Side-chain replacements in a minibinder modelled against an AraC/XylS-type helix-turn-helix protein

Target, an HTH araC/xylS-type domain-containing protein from Skermanella aerolata: MKQAGGLLNDVTVPTLGVDEMDPPPARGGLAPWQERRAKELMSTHLARQIPLALVAGECRLSVSHFARSFKQCTGKPPHRWLLENRVERAKELLLDPGTSLAEVALDCGFSDQSHFTRVFSRTVGTSPGTWRRIRLQRRPHGCGSSSQSTLCFDNQAVA

Starting binder, 64 residues: SISPEEDREIVYDFHREILEEGGYVGWAEELLEEIREEAEKDPAWIPTYYRMKRLLEEYKRRHQ

Modelled complex:
Amino acid sequence: MKQAGGLLNDVTVPTLGVDEMDPPPARGGLAPWQERRAKELMSTHLARQIPLALVAGECRLSVSHFARSFKQCTGKPPHRWLLENRVERAKELLLDPGTSLAEVALDCGFSDQSHFTRVFSRTVGTSPGTWRRIRLQRRPHGCGSSSQSTLCFDNQAVA
Amino acid sequence: SISPEEDREIVYDFHREILEEGGYVGWAEELLEEIREEAEKDPAWIPTYYRMKRLLEEYKRRHQ
Repeated sequence: MKQAGGLLNDVTVPTLGVDEMDPPPARGGLAPWQERRAKELMSTHLARQIPLALVAGECRLSVSHFARSFKQCTGKPPHRWLLENRVERAKELLLDPGTSLAEVALDCGFSDQSHFTRVFSRTVGTSPGTWRRIRLQRRPHGCGSSSQSTLCFDNQAVA
Repeated sequence: SISPEEDREIVYDFHREILEEGGYVGWAEELLEEIREEAEKDPAWIPTYYRMKRLLEEYKRRHQ
């Protein structure tokens, strides 16, 4: 009477998986080292298109498996991740008013200025030229200098 | 889990996205070559391979 194993019937079907149970799909699909390595490679090569097969190979994955796993892990496919990082780099370069839009595009790895402008506008919501113009029109110092005198400005004036 | 047919469609969709959103012809060519090799081993990939090849050729024509 102490046997607790007297179930009415054996509802346990032998695992029909003479197959090995695949491990549960990992959330994200990449191991932490794979994700770090992929992001490092893509980030250090923004200025030129590295082969996707190279990145996937460093992760020991096929191209298709890498792309799927990268999206699961980061929420976006590798090409979108790369383009967004190029745009963020471009914003930094655009703050130098001496750098032309064509130079920014080339330095960030875009094929030409037209491609750069299209991607930037889609990602940021305004053209790179307009974005730069607005950002460079901000006064870096001079709170209240619209009234021509700030405490900082008046205190620094020799006159 | 996803079926093999769903897996092949996911690969096709990625191929389309890297072309249409990024213009990443080099990446599309790398992926297409991988799928060509897979189709040699598994005939179920043959239709997907030709769909991908056609899309890449059409893309190149439009963006000469």

The target site combined a largely nonpolar surface (L52, V63, A67, P78, H79, L82, L83) with basic residues such as R68, R80 and R86, and with exposed backbone around I50–A53 and V63–S64. The binder faced it with its first two helices and their connecting loop. Nothing was measured in the laboratory: all structures were predicted, and every effect was judged by computation. Each trial was compared with the baseline, the best design up to that point.

Trial 1 combined E17R in the binder's first helix with W27E in its second. E17 had only grazed target P77 and H79, whereas W27 lay against Q49, L52, P78, H79 and L82 and hydrogen-bonded to the I50 backbone. The predicted effect was strongly negative. No reliable pose emerged. Losing the large indole ring was a plausible cause, although the pair left this unresolved.

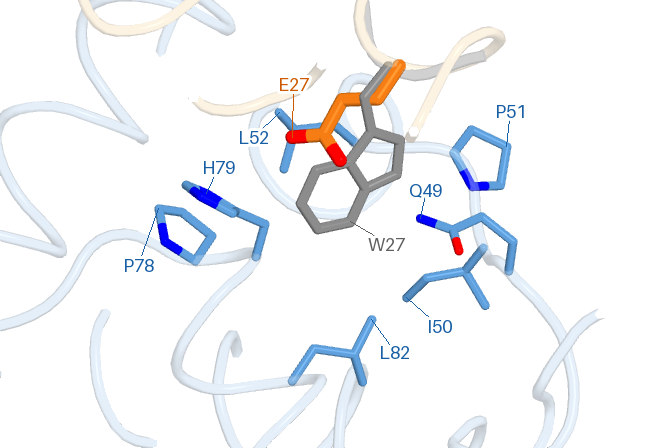
W27E laid onto the baseline pose near target I50, L52, P78, H79 and L82, with the old side chain gray, the new one orange and target residues blue. Throughout, dashed lines are the polar contacts of just the one model drawn; some don't hold up in repeat predictions, and the text doesn't count them.

Trial 2 made the replacement E34R in the second helix, where the glutamate had rested on target S62 and V63 and hydrogen-bonded to the V63 and S64 backbone and the S64 side chain. The modelled interface deteriorated sharply. R34 kept only packing on V63, while binder E21 traded target H79 and R80 for L83, R118 and R122. Arginine probably could not stand in for a carboxylate that accepted hydrogen bonds.

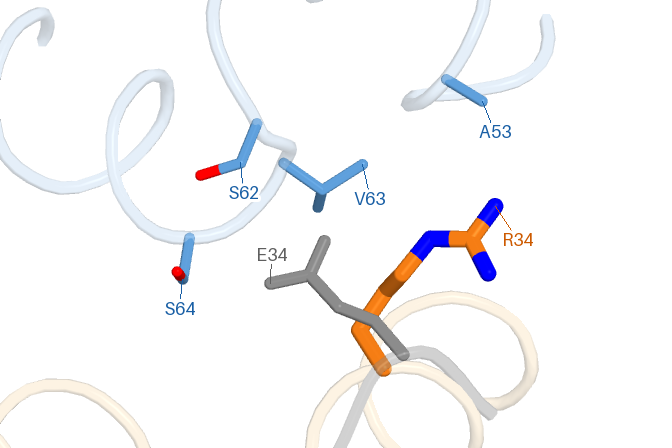
E34R beside target S62, V63 and S64.

Trial 3 tested W27E alone, replacing the ring that lay among target L52, P78, H79 and L82. It was predicted to be severely damaging. Again the binder could not be placed with confidence, so this replacement sufficed without E17R. A short, charged side chain presumably could neither cover that nonpolar patch nor donate the hydrogen bond to the I50 backbone.

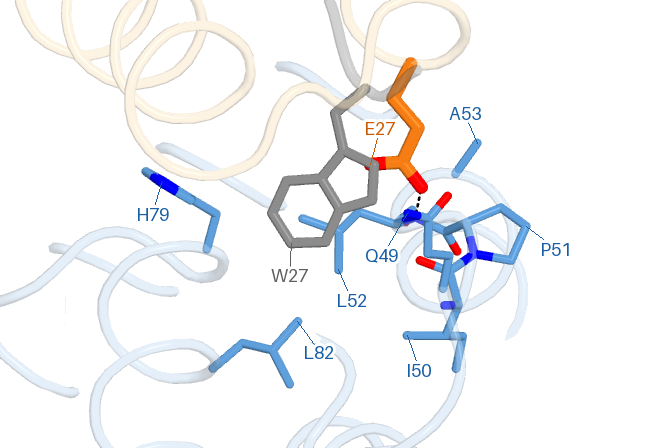
W27E with target Q49, I50, L52, H79 and L82.

Trial 4 paired F14L in the first helix with E30Q in the second. F14 had touched target L52, A67, P77, P78 and H79; E30 had packed against P51 and L52 and hydrogen-bonded to the L52 and A53 backbone. Predicted affinity decreased. Q30 preserved those hydrogen bonds, but L14 reached only A67, and binder W27 lost target Q49. Reduced packing may have outweighed new contacts, including a salt bridge from binder E17 to target R80, but neither replacement was isolated.

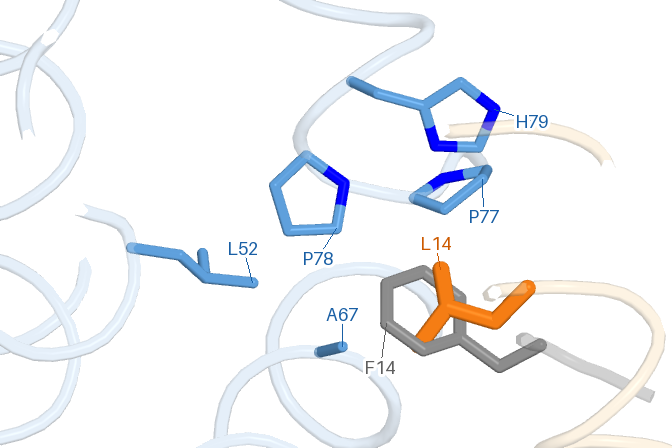
F14L among target L52, A67, P77, P78 and H79.

Trial 5 introduced Y24R in the binder's loop, where tyrosine had leaned on target Q49 and H79. The calculation strongly disfavored it. The arginine lost that packing and sat close to target R86, suggesting repulsion between like charges.

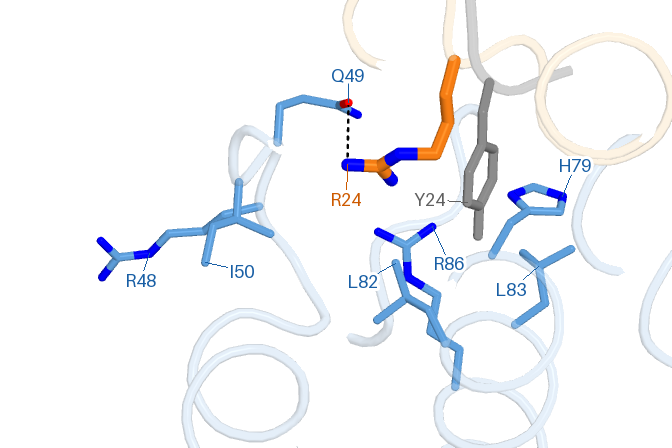
Y24R near target Q49, H79 and R86.

In trial 6, F14M and Y24Q replaced the ring spanning target L52, A67 and P77–H79 and the ring against Q49 and H79. The modelled interface improved, and both replacements entered the baseline. M14 packed on target A67 and R68, Q24 lightly touched Q49, L82, L83 and R86, and binder E21 gained a backbone hydrogen bond with target H115. Flexible methionine may have suited the nonpolar stem of R68, but the contacts did not clearly explain the gain or assign it to either replacement.

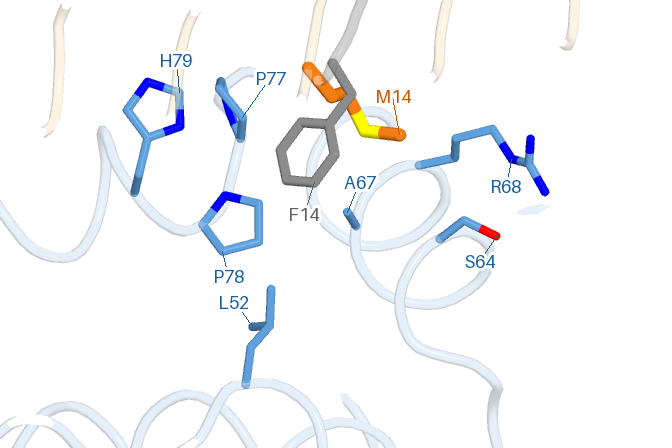
F14M with target L52, A67, R68 and H79.

Trial 7 examined E34Q, exchanging the carboxylate bonded to target V63 and S64 for a neutral amide of similar size. Predicted affinity fell steeply. Q34 still touched V63 but made none of the hydrogen bonds, and binder L31 lost target S64. New contacts from binder M14 and E17 to target H79 did not compensate. Shape alone seemed insufficient, probably because backbone NH groups and a serine hydroxyl are better served by a charged acceptor.

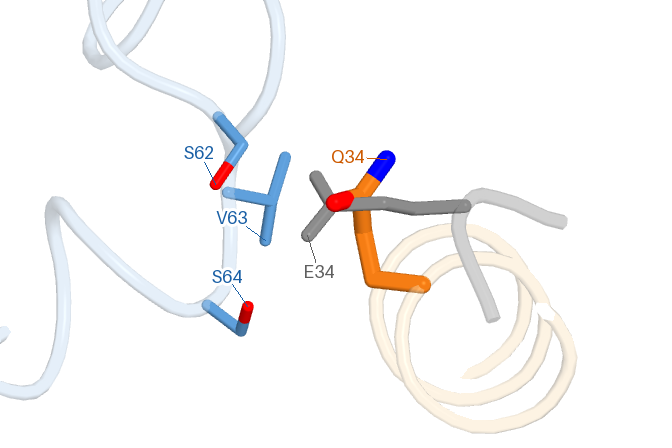
E34Q facing target S62, V63 and S64.

Trial 8 brought together E17Y, at a position barely reaching target P77 and H79, and L31F, at a second-helix position packed against V63 and S64. The pair was predicted to be highly damaging. No dependable pose was obtained, so crowding by either new ring remained a conjecture.

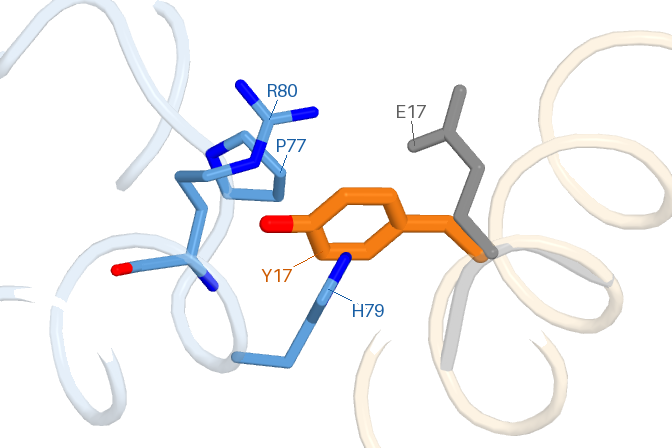
E17Y laid onto the baseline pose near target P77, H79 and R80.

Trial 9 reversed a charge with E30K, where glutamate had contacted target P51 and bonded to the L52 and A53 backbone. The effect was strongly negative in the calculation. The model found no convincing pose. Unlike glutamate or the glutamine of trial 4, lysine cannot accept hydrogen bonds, which probably left this stretch of backbone without a partner.

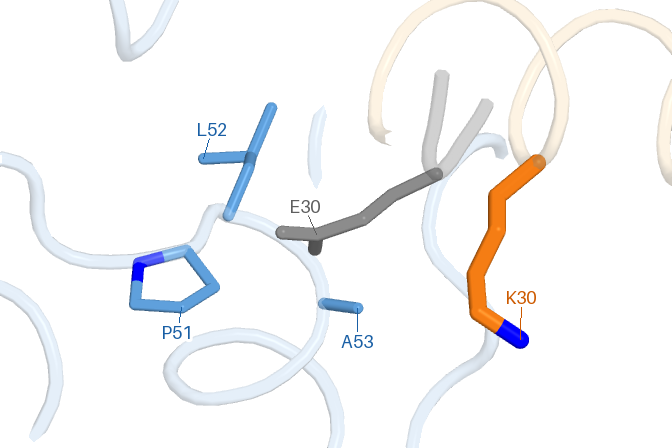
E30K beside target P51, L52 and A53.

Trial 10 combined I10V, at a first-helix position touching target R68, with E34I, at the position bonded to V63 and S64. The modelled interface deteriorated greatly. V10 still met R68, but I34 only brushed V63, the pose shifted, and binder L31 lost target V63 and S64. This was consistent with a need for the hydrogen bonds of E34, although I10V may have contributed.

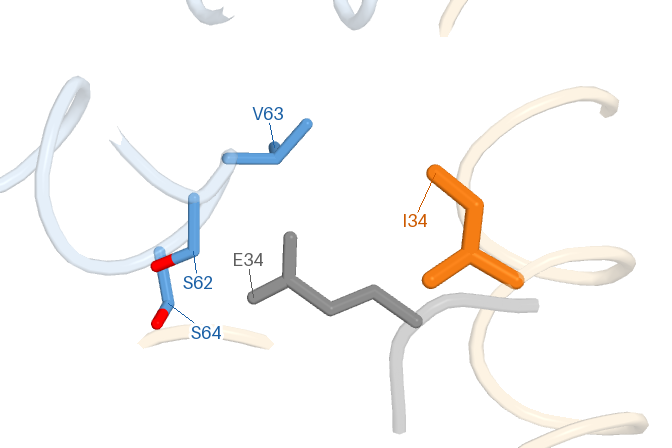
E34I with target S62, V63 and S64.

Trial 11 joined E21S to E34Q. E21, in the first helix, had hydrogen-bonded to target H79 and formed a salt bridge with R80, while E34 held V63 and S64. The combination was heavily disfavored by the calculation. S21 retained only the backbone hydrogen bond with H115, and Q34 bonded to V63 but not S64. Since E34Q was damaging alone, the cost of losing the salt bridge could not be separated.

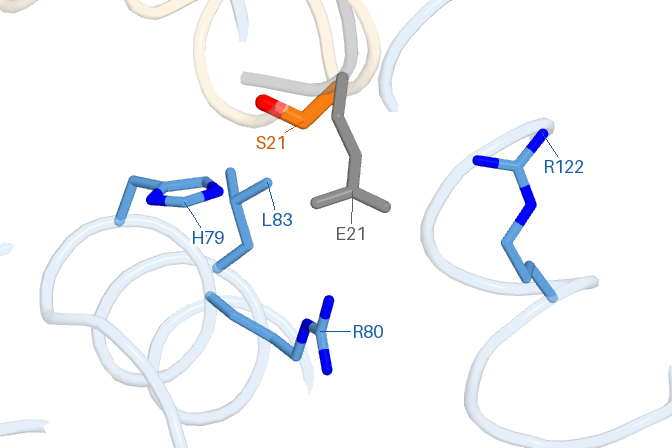
E21S near target H79, R80, L83 and R122.

Trial 12 made the replacements Q24F and E38N. Q24 had skimmed target Q49, L82, L83 and R86, and E38, in the second helix, had no stable target contact. Predicted affinity increased, and both were carried forward. F24 packed against H79, L82 and L83, whereas N38 also made no lasting contact. Burial of the ring on this nonpolar patch was the likelier explanation, though an indirect effect of E38N was not excluded.

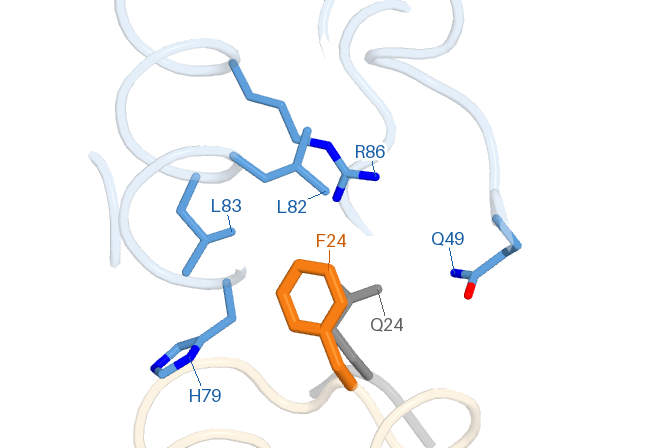
Q24F among target H79, L82, L83 and R86.

Trial 13 paired I18E with E30W. I18, in the first helix, had rested on target H79, and E30 had engaged the L52 and A53 backbone. The predicted effect was severely negative. With no trustworthy pose, the cause was uncertain: one replacement put charge into a packing position, and the other substituted bulk for a hydrogen-bond acceptor.

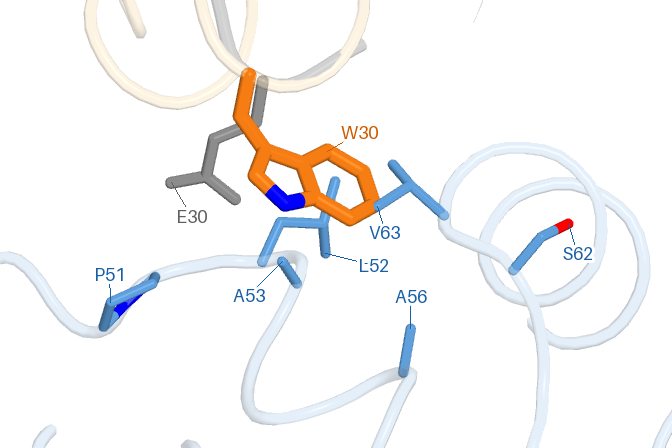
E30W laid onto the baseline pose near target P51, L52 and A53.

Trial 14 tested E17F with E34Q. E17 had lain at the fringe of target P77, H79 and R80, and E34 had bonded to V63 and S64. Predicted affinity dropped markedly. F17 made a backbone hydrogen bond with H79, while Q34 again bonded to V63 but missed S64. E17F thus failed to rescue E34Q, and its own effect remained unknown.

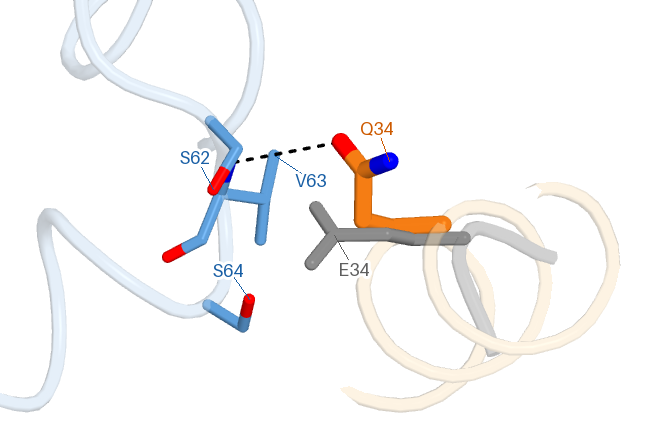
E34Q next to target S62, V63 and S64.

Trial 15 introduced F24S, removing the loop ring from target H79, L82 and L83. The calculation disfavored it by a wide margin. S24 hydrogen-bonded to Q49 but lost the packing, and binder L31 lost target V63. Serine was probably too short for a patch that phenylalanine covered and even glutamine had grazed.

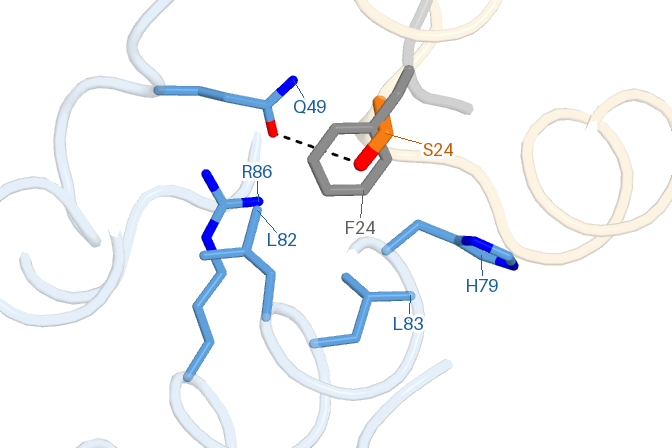
F24S with target Q49, H79, L82 and L83.

Trial 16 made the replacement D7L in the first helix, where aspartate had formed a salt bridge with target R68. It was predicted to be advantageous and was kept. L7 packed against R68, as did binder I10 and M14. Nonpolar contact along the arginine may have been worth more than a salt bridge competing with water.

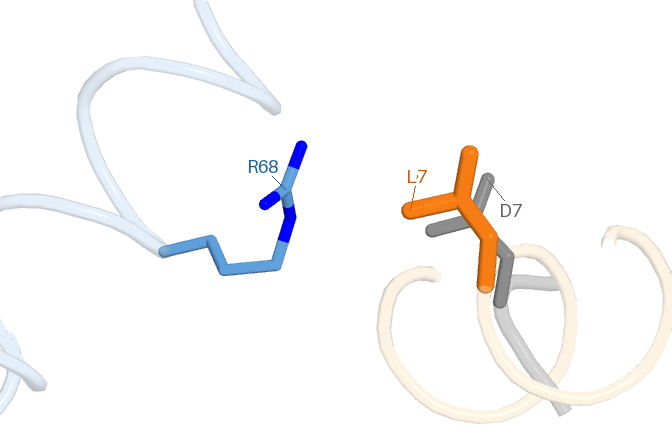
D7L beside target R68.

The best design overall came from trial 16 and carried D7L, F14M, Y24F and E38N relative to the start. Its predicted interface was confident and much improved.

Final binder: SISPEELREIVYDMHREILEEGGFVGWAEELLEEIRENAEKDPAWIPTYYRMKRLLEEYKRRHQ

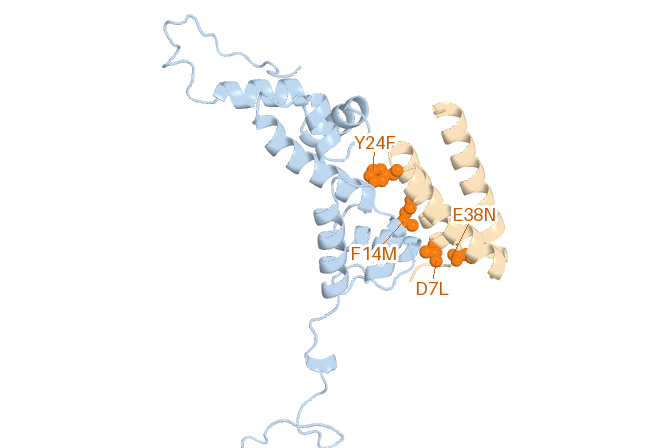
The final complex, with the target pale blue, the binder pale orange and side chains differing from the start as orange spheres.

Overall, the predictions favored a nonpolar center flanked by acidic anchors. Binder W27 covered target L52, P78, H79 and L82, with F24 extending onto L83, while I18 and L31 packed on target H79 and V63–S64, respectively. Binder L7, I10 and M14 supplied nonpolar contact with target R68. The target backbone at L52–A53 appeared to need an acceptor at binder position 30, and V63–S64 called for glutamate at 34, where even glutamine fell short. Binder E21 paired with target R80, R118 and R122, although its contribution was never isolated. The calculations argued against positive charge at binder positions 24, 30 and 34, a side chain as small as serine at 24, and glutamate in place of W27.